# Mutating a minibinder against a bacterial HNH nuclease domain-containing protein

Target, a bacterial HNH nuclease domain-containing protein: MSSRRKLSESIQEQVRQRANYLCEYCHASEKWQYVRFTVEHIIPIVQGGADNLDNLALACFHCNRKKSDKVTAIDVESGAEVSLFNPRQNIWNEHFIWSADRLLIIGLTPIGRVTVSTLFLNRERVLNIRAADKVVGRHPPATDPIKSEIDVNS

Starting binder: EYEYEVEREEVEREGEEGLDLIIYFFARDREEMREVIREALRREGLSEDDVEVEEEEENPGEGYTSYIKVLRVR

All structures and changes in binding described here were predicted by computation, and none was measured.

## Around target Arg65 and Val35

The first design applied Glu9Ile/Phe26Tyr/Glu58Phe to the starting binder, which served as the initial reference. Glu9, on strand 1, had formed salt bridges with target Arg65 and Lys66. Phe26, on strand 2, had rested against target Tyr34, and Glu58, on strand 3, had only grazed target Val35. The result was a large predicted loss, and the binder could not be placed reliably. Removing an acid from beside two basic residues was a plausible cause, though the three mutations could not be separated.

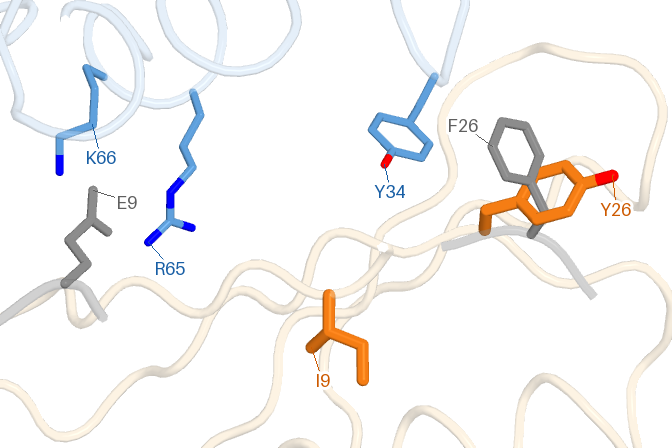
Glu9Ile and Phe26Tyr laid onto the reference pose near target Tyr34, Arg65 and Lys66, with old side chains gray, new ones orange and target residues blue. Dashes in these pictures mark polar contacts in a single prediction; the discussion ignores those that don't recur across predictions.

Glu9Asp/Asn59Gln shortened the acid facing target Arg65 and Lys66 and lengthened a strand 3 amide that had touched target Val35. Predicted affinity was higher, and this design became the reference. Asp9 kept the salt bridges, though it no longer lay against Lys66. Gln59 stayed on Val35 and also reached target Arg36, hydrogen bonding to its backbone. The added reach may have helped, as may a shorter acid with less flexibility to lose on binding.

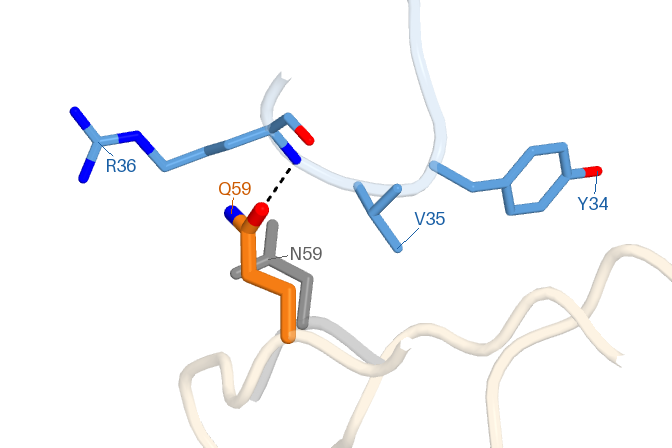
Asn59Gln beside target Tyr34, Val35 and Arg36.

Next came Glu55Gln/Glu58Ala/Val70Glu. Glu55, on strand 3, had lain along target Arg65 in a salt bridge, Glu58 had brushed target Val35, and Val70, on strand 4, had covered target Phe61 and Arg65. Predicted affinity was far lower. Gln55 touched Phe61 instead of Arg65, while Glu70 took up a salt bridge with Arg65 and left Phe61. Ala58 remained marginal, and binder Gln59 lost its packing against target Arg36. Moving the charge to position 70 apparently did not make up for the nonpolar cover it displaced.

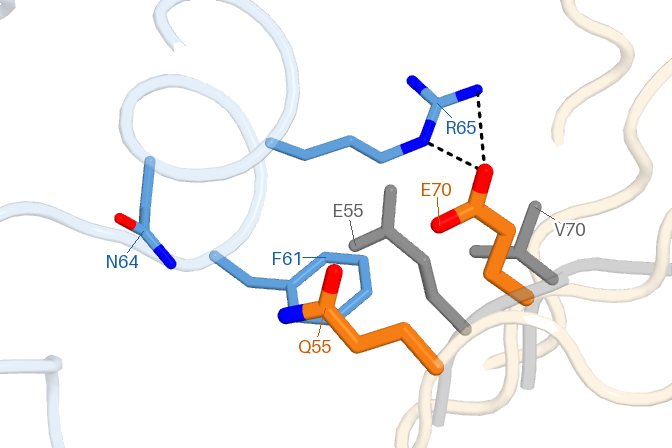
Val70Glu and Glu55Gln with target Phe61, Asn64 and Arg65.

Glu55Gly/Glu57Phe replaced two strand 3 acids, the first paired with target Arg65 and the second lying across target Val35 and Phe61. This gave a predicted loss. Gly55 made no lasting contact, and Phe57 touched Phe61 but not Val35. Binder Val70 also came off Arg65, and binder Glu5 lost its hydrogen bond to target Tyr34. The missing salt bridge probably mattered, and glycine, which favors strands poorly, may have loosened the sheet.

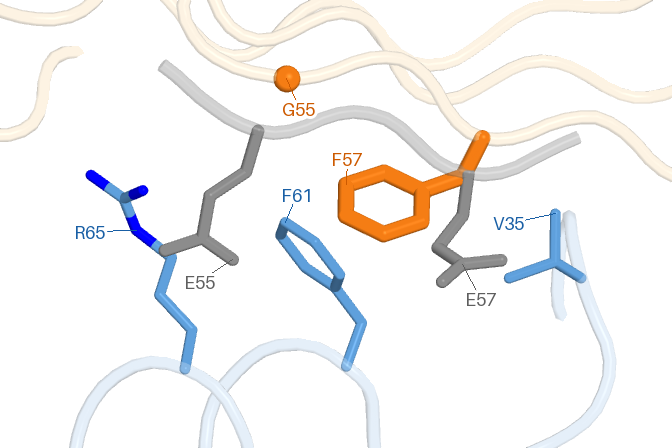
Glu57Phe and Glu55Gly near target Val35, Phe61 and Arg65.

## Target Tyr34 and the neighboring surface

In Asp9Glu/Phe26Lys/Lys69Tyr, the mutated residues were the partner of target Arg65 and Lys66, the ring against target Tyr34, and a strand 4 lysine with no persistent target contact. A large predicted loss followed. Glu9 retained the salt bridges, Lys26 still touched Tyr34, and Tyr69 stayed clear of the target, although binder Ile68 slipped off Tyr34. Such modest contact changes explained little. A lysine may have been an unsuitable substitute for a ring, particularly on so basic a surface.

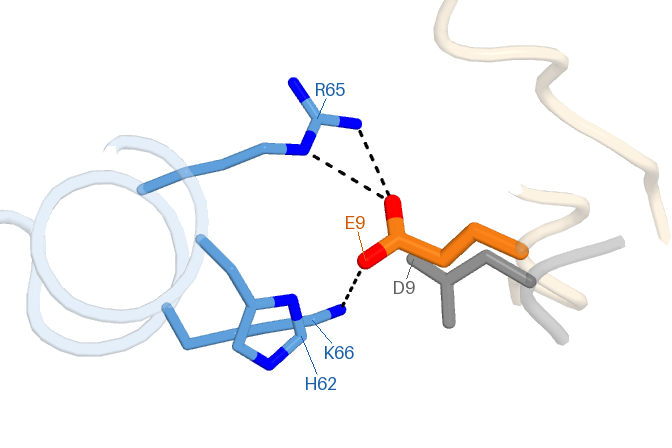
Asp9Glu beside target His62, Arg65 and Lys66.

The next design was Glu1Gln/Glu57Val/Ser66Gly. Glu1 had made no regular contact, Glu57 had spanned target Val35 and Phe61, and Ser66, on strand 4, had touched target Tyr34 and hydrogen bonded to its backbone. Predicted affinity was lower. Gln1 stayed free and Val57 kept the same neighbors, but Gly66 only skimmed Tyr34 and Val35. Binder Glu5 lost its hydrogen bond to Tyr34, and binder Ile68 also left that residue. The weaker hold on Tyr34 or the loss of negative charge could have been responsible.

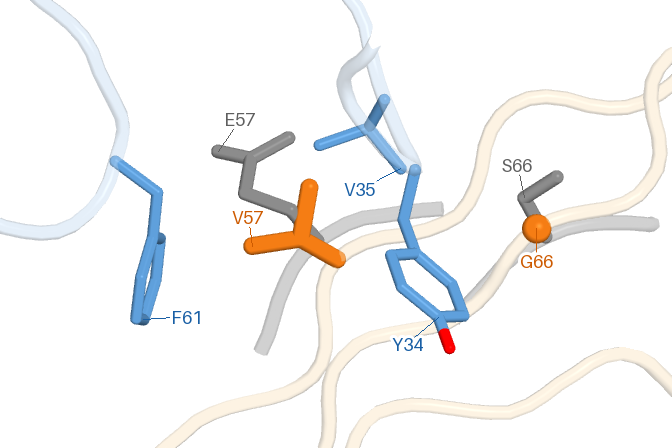
Glu57Val and Ser66Gly with target Tyr34, Val35 and Phe61.

Glu5Asp/Phe26Leu/Glu55Asp made three side chains smaller. Glu5, on strand 1, had linked a hydrogen bond to target Tyr34 with a salt bridge to target Arg125. Phe26 had touched Tyr34, and Glu55 had paired with target Arg65. The design showed a predicted loss. Asp5 held Arg125 but not Tyr34, Asp55 no longer paired with Arg65, and Leu26 stayed on Tyr34. Binder Tyr24 and Ile68 both lost contact with that ring. Since charge was unchanged, positions 5 and 55 seemed to need the reach of glutamate.

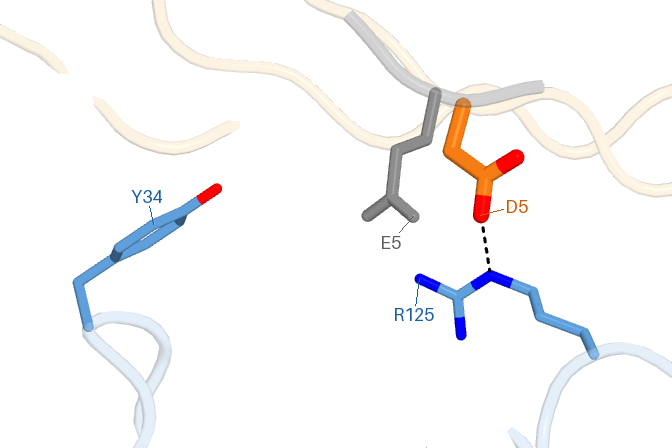
Glu5Asp near target Tyr34 and Arg125.

## Target Val35 and Phe61

Glu57Tyr/Gln59Ser/Val70Ile altered the residues lying over target Val35 and Phe61, Val35 and Arg36, and Phe61 and Arg65, respectively. Predicted affinity came out lower. Tyr57 and Ile70 kept their predecessors' partners, and Ser59 preserved the backbone hydrogen bond to Arg36 without packing against it. Binder Ile22 and Tyr24 newly touched Phe61, so extra contact there was not enough. As in the earlier designs with Phe57 and Val57, an acid had been removed from a binder facing a positive surface, which may have contributed.

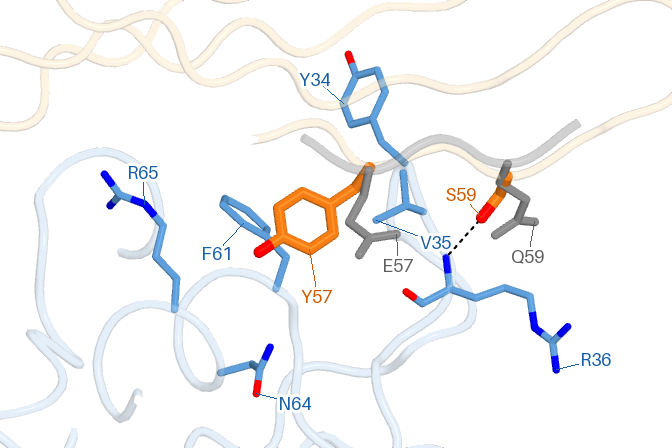
Glu57Tyr and Gln59Ser among target Tyr34, Val35, Arg36, Phe61, Asn64 and Arg65.

Glu3Ile/Glu57Asp/Ser66Gly changed a loop residue without lasting target contact, the acid over target Val35 and Phe61, and the serine bonded to the backbone of target Tyr34. This was a predicted gain, and the reference now carried these mutations along with Asp9 and Gln59. Ile3 stayed off the target, Asp57 kept Val35 and Phe61, and Gly66 made only glancing contact. Binder Glu5 now lay against Tyr34 as well as hydrogen bonding to it, while binder Ile68 left it and binder Arg13 came close to the like-charged target Arg65. Ser66Gly had also appeared in a predicted loss, so the accompanying mutations seemed to decide the direction. Keeping an acid at 57 may have helped, but the contacts gave no clear explanation.

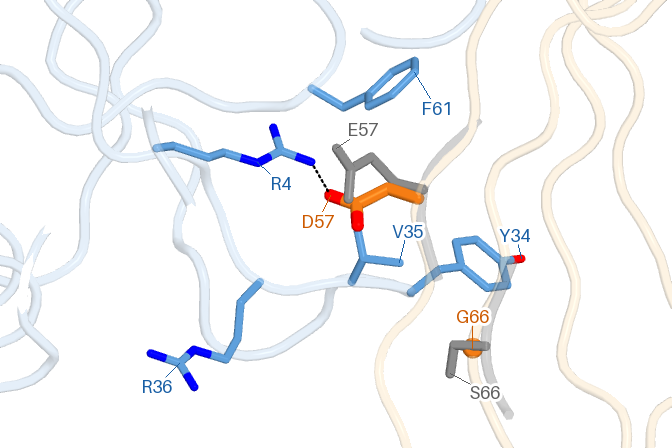
Glu57Asp and Ser66Gly with target Arg4, Tyr34, Val35, Arg36 and Phe61.

Phe26Asn/Glu55Tyr/Glu56Asp followed. Phe26 had rested on target Tyr34, Glu55 had paired with target Arg65, and Glu56, also on strand 3, had grazed target Phe61. The predicted loss was large, and the binder shifted on the target. Asn26 and Asp56 made no lasting contact, and Tyr55 touched Phe61 in place of Arg65. Binder Glu5 and Tyr24 let go of Tyr34, while binder Tyr64 moved against target Glu30 and Tyr34. Giving up both a ring contact and a salt bridge probably left the original placement poorly anchored.

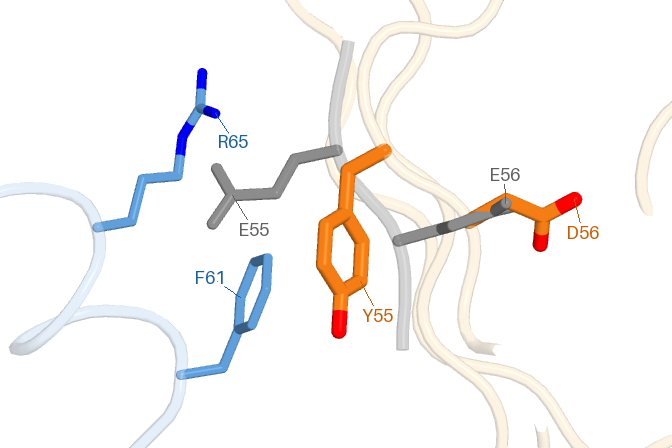
Glu55Tyr and Glu56Asp near target Phe61 and Arg65.

## Strand 1 and the target's basic residues

Glu5Phe/Glu7Ala/Tyr67Phe acted mainly on strand 1. Glu5 had joined target Tyr34 and Arg125, and Glu7 had formed a salt bridge with target Arg123 while lying against Arg125. Tyr67, on strand 4, had been at the fringe of target Tyr34 and Val35. Predicted affinity fell far below that of the reference, and no dependable complex emerged. The likeliest reason was that Arg123 and Arg125 had been stripped of their acidic partners.

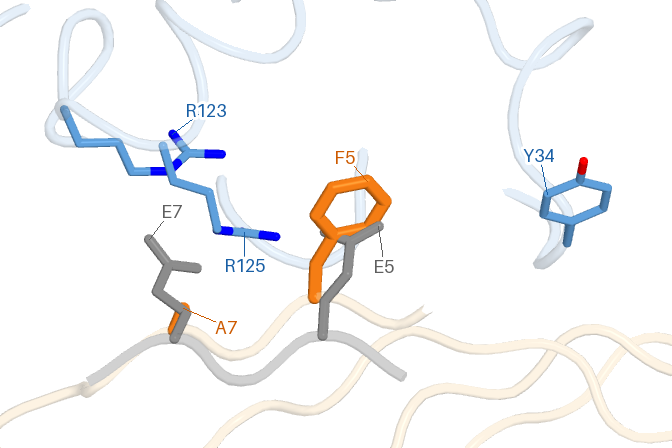
Glu5Phe and Glu7Ala with target Tyr34, Arg123 and Arg125.

Asp9Asn/Glu56Asp neutralized the residue paired with target Arg65 and Lys66 and shortened one at the edge of target Phe61. It produced a large predicted loss. Asn9 kept only a hydrogen bond to Lys66, and Asp56 was out of contact. Asparagine is almost the same size as aspartate, so the result pointed to a need for charge at position 9. An effect of Asp56, present in an earlier large predicted loss too, could not be excluded.

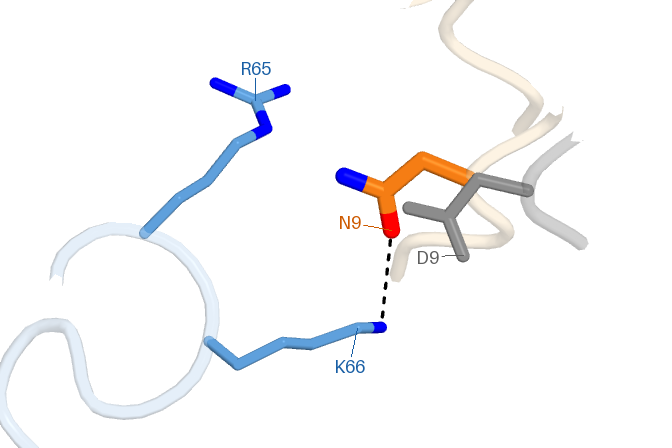
Asp9Asn beside target Arg65 and Lys66.

## The target loop from Tyr34 to Arg36 and its surroundings

In Tyr24Glu/Phe26Ile/Gln59Ile, both strand 2 rings touching target Tyr34 were replaced. Tyr24 had also lain against target Arg125, and Gln59 against target Val35 and Arg36. Predicted affinity was much lower. Glu24 formed a salt bridge with Arg125 but left Tyr34, while Ile26 and Ile59 kept their predecessors' neighbors. Binder Glu5 lost its hold on Tyr34, and binder Asp57 came off target Phe61. The new ion pair seemed a poor exchange for the aromatic surroundings of Tyr34.

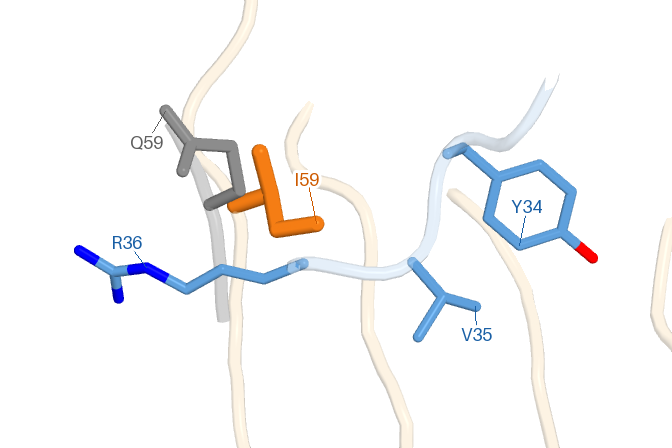
Gln59Ile next to target Tyr34, Val35 and Arg36.

Asp9Glu/Gln59Ala/Gly66Ala involved the acid at target Arg65 and Lys66, the glutamine on target Val35 and Arg36, and the glycine just within reach of target Tyr34. Here the prediction was a large loss. Glu9 kept the salt bridges and again lay against Lys66, whereas Ala59 no longer reached Arg36. Ala66 touched Tyr34, and binder Glu5 stopped packing there. The design undid both features of the first predicted gain, the short acid at 9 and the long side chain at 59, which may account for the result.

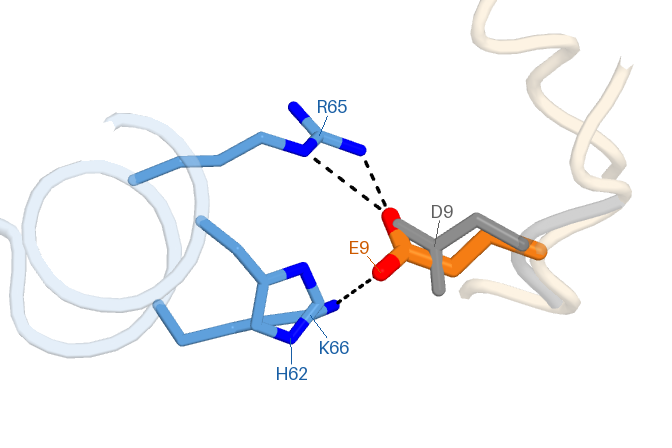
Asp9Glu with target His62, Arg65 and Lys66.

Glu5Leu/Phe26Tyr replaced the acid between target Tyr34 and Arg125 and added a hydroxyl to a ring touching Tyr34. A large predicted loss resulted. Leu5 only brushed target Arg125 and Ile129, while Tyr26 stayed on Tyr34. The backbone of binder Val6 gained a hydrogen bond to Arg125, but binder Tyr24 left that arginine and binder Asp57 left target Phe61. Leucine can form neither a salt bridge nor a side-chain hydrogen bond, making it the more obvious suspect, although Tyr26 was never tested alone.

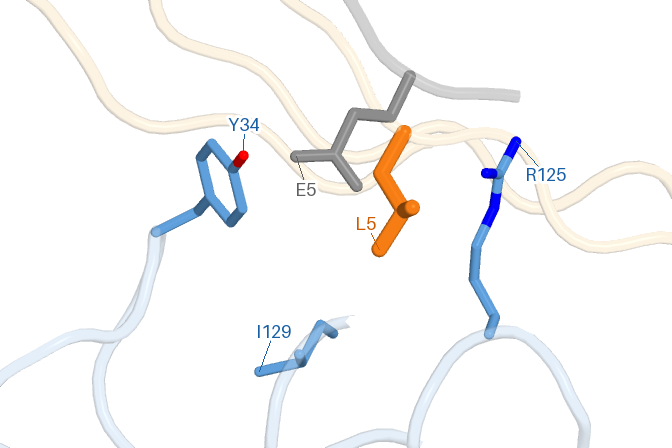
Glu5Leu near target Tyr34, Arg125 and Ile129.

## Across the sheet, from target Arg123 to Arg65

Glu7Leu/Glu54Arg changed the acid that had paired with target Arg123 and leaned on target Arg125, together with a strand 3 residue that had no regular contact. Predicted affinity dropped sharply, and the model gave no trustworthy placement. As with Ala7, the partner of Arg123 was gone. The charge reversal at 54 may also have weakened the overall attraction to this basic surface.

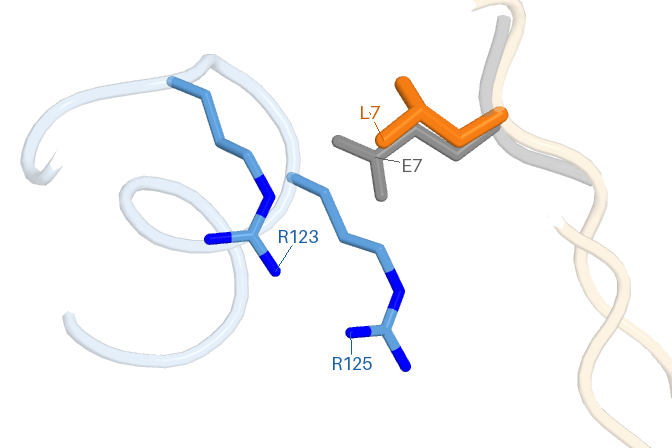
Glu7Leu laid onto the reference pose beside target Arg123 and Arg125.

The mutations Glu58Asp/Ile68Lys fell on a residue at the margin of target Val35 and on a strand 4 isoleucine that had covered target Val35 and Phe61. The predicted loss was large, with the binder's position left uncertain. Lysine would have brought a charge into a nonpolar contact on an already positive target, a more probable cause than the conservative change at 58.

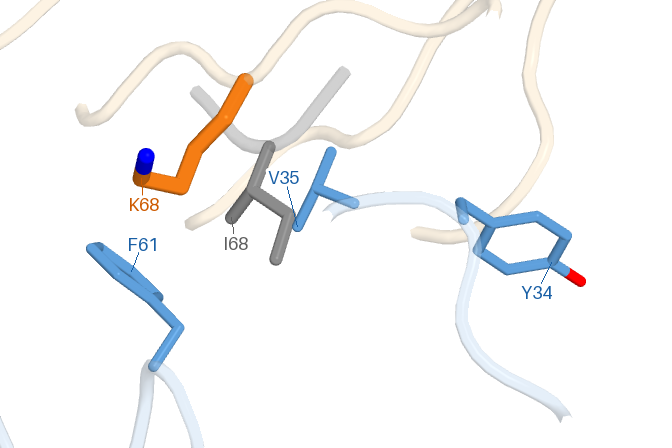
Ile68Lys with target Tyr34, Val35 and Phe61.

Asp20Gln/Glu54Gln turned two acids into amides. Asp20, on strand 2, had formed a salt bridge with target Arg65, and Glu54 had made no persistent contact. Predicted affinity was far lower, again without a reliable complex. Losing the Asp20 salt bridge was the simplest explanation. However, both designs that removed Glu54 gave large predicted losses, so its charge may have mattered at a distance.

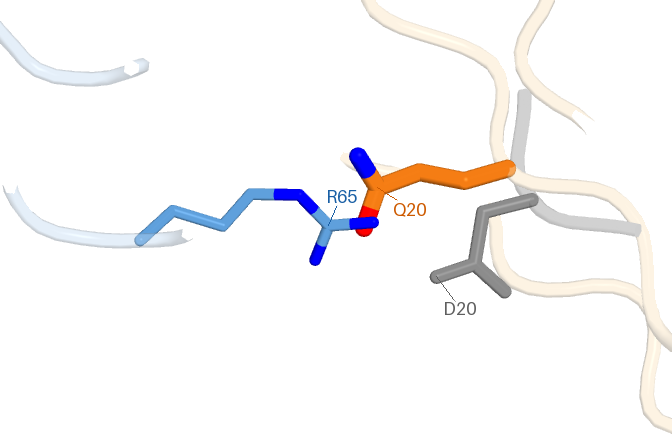
Asp20Gln laid onto the reference pose beside target Arg65.

## What the target wants from a binder

The best design carried Glu3Ile/Glu9Asp/Glu57Asp/Asn59Gln/Ser66Gly. Its interface was modelled with confidence, and its predicted affinity was far higher than that of the starting binder.

Final binder: EYIYEVERDEVEREGEEGLDLIIYFFARDREEMREVIREALRREGLSEDDVEVEEEDEQPGEGYTGYIKVLRVR

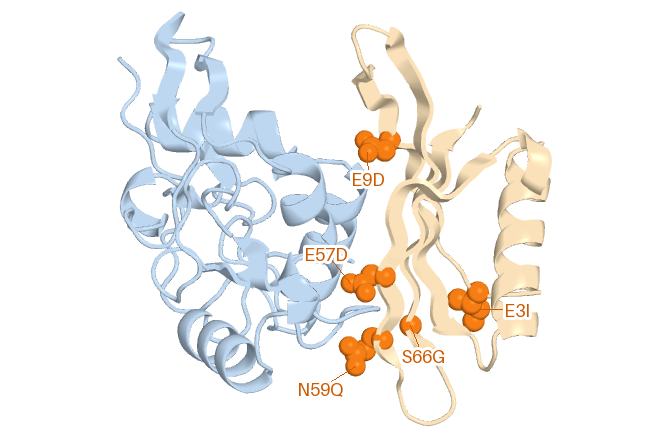
The final complex, with the target pale blue, the binder pale orange and side chains that differ from the start shown as orange spheres.

Because mutations were always combined, preferences at single positions remained inferences. The predictions favored an acidic sheet matched to the target's basic residues: binder Glu5 at target Arg125, Glu7 at Arg123, Asp9 at Arg65 and Lys66, and Asp20 and Glu55 at Arg65. Length appeared to matter as well as charge, with glutamate preferred at 5 and 55 and aspartate at 9.

Between these charges, the predictions favored aromatic binder Tyr24 and Phe26 against target Tyr34, and aliphatic binder Ile68 and Val70 over target Phe61, with Ile68 also covering Val35. A short acid suited position 57, and a glutamine at 59 was long enough to reach target Arg36. Glycine was tolerated at 66.

The changes to avoid, according to the predictions, were neutralizing the interface acids, putting lysine at 26 or 68, and trading ring or nonpolar contacts for another salt bridge. Designs that added hydrophobic bulk in place of an interface acid all had lower predicted affinity.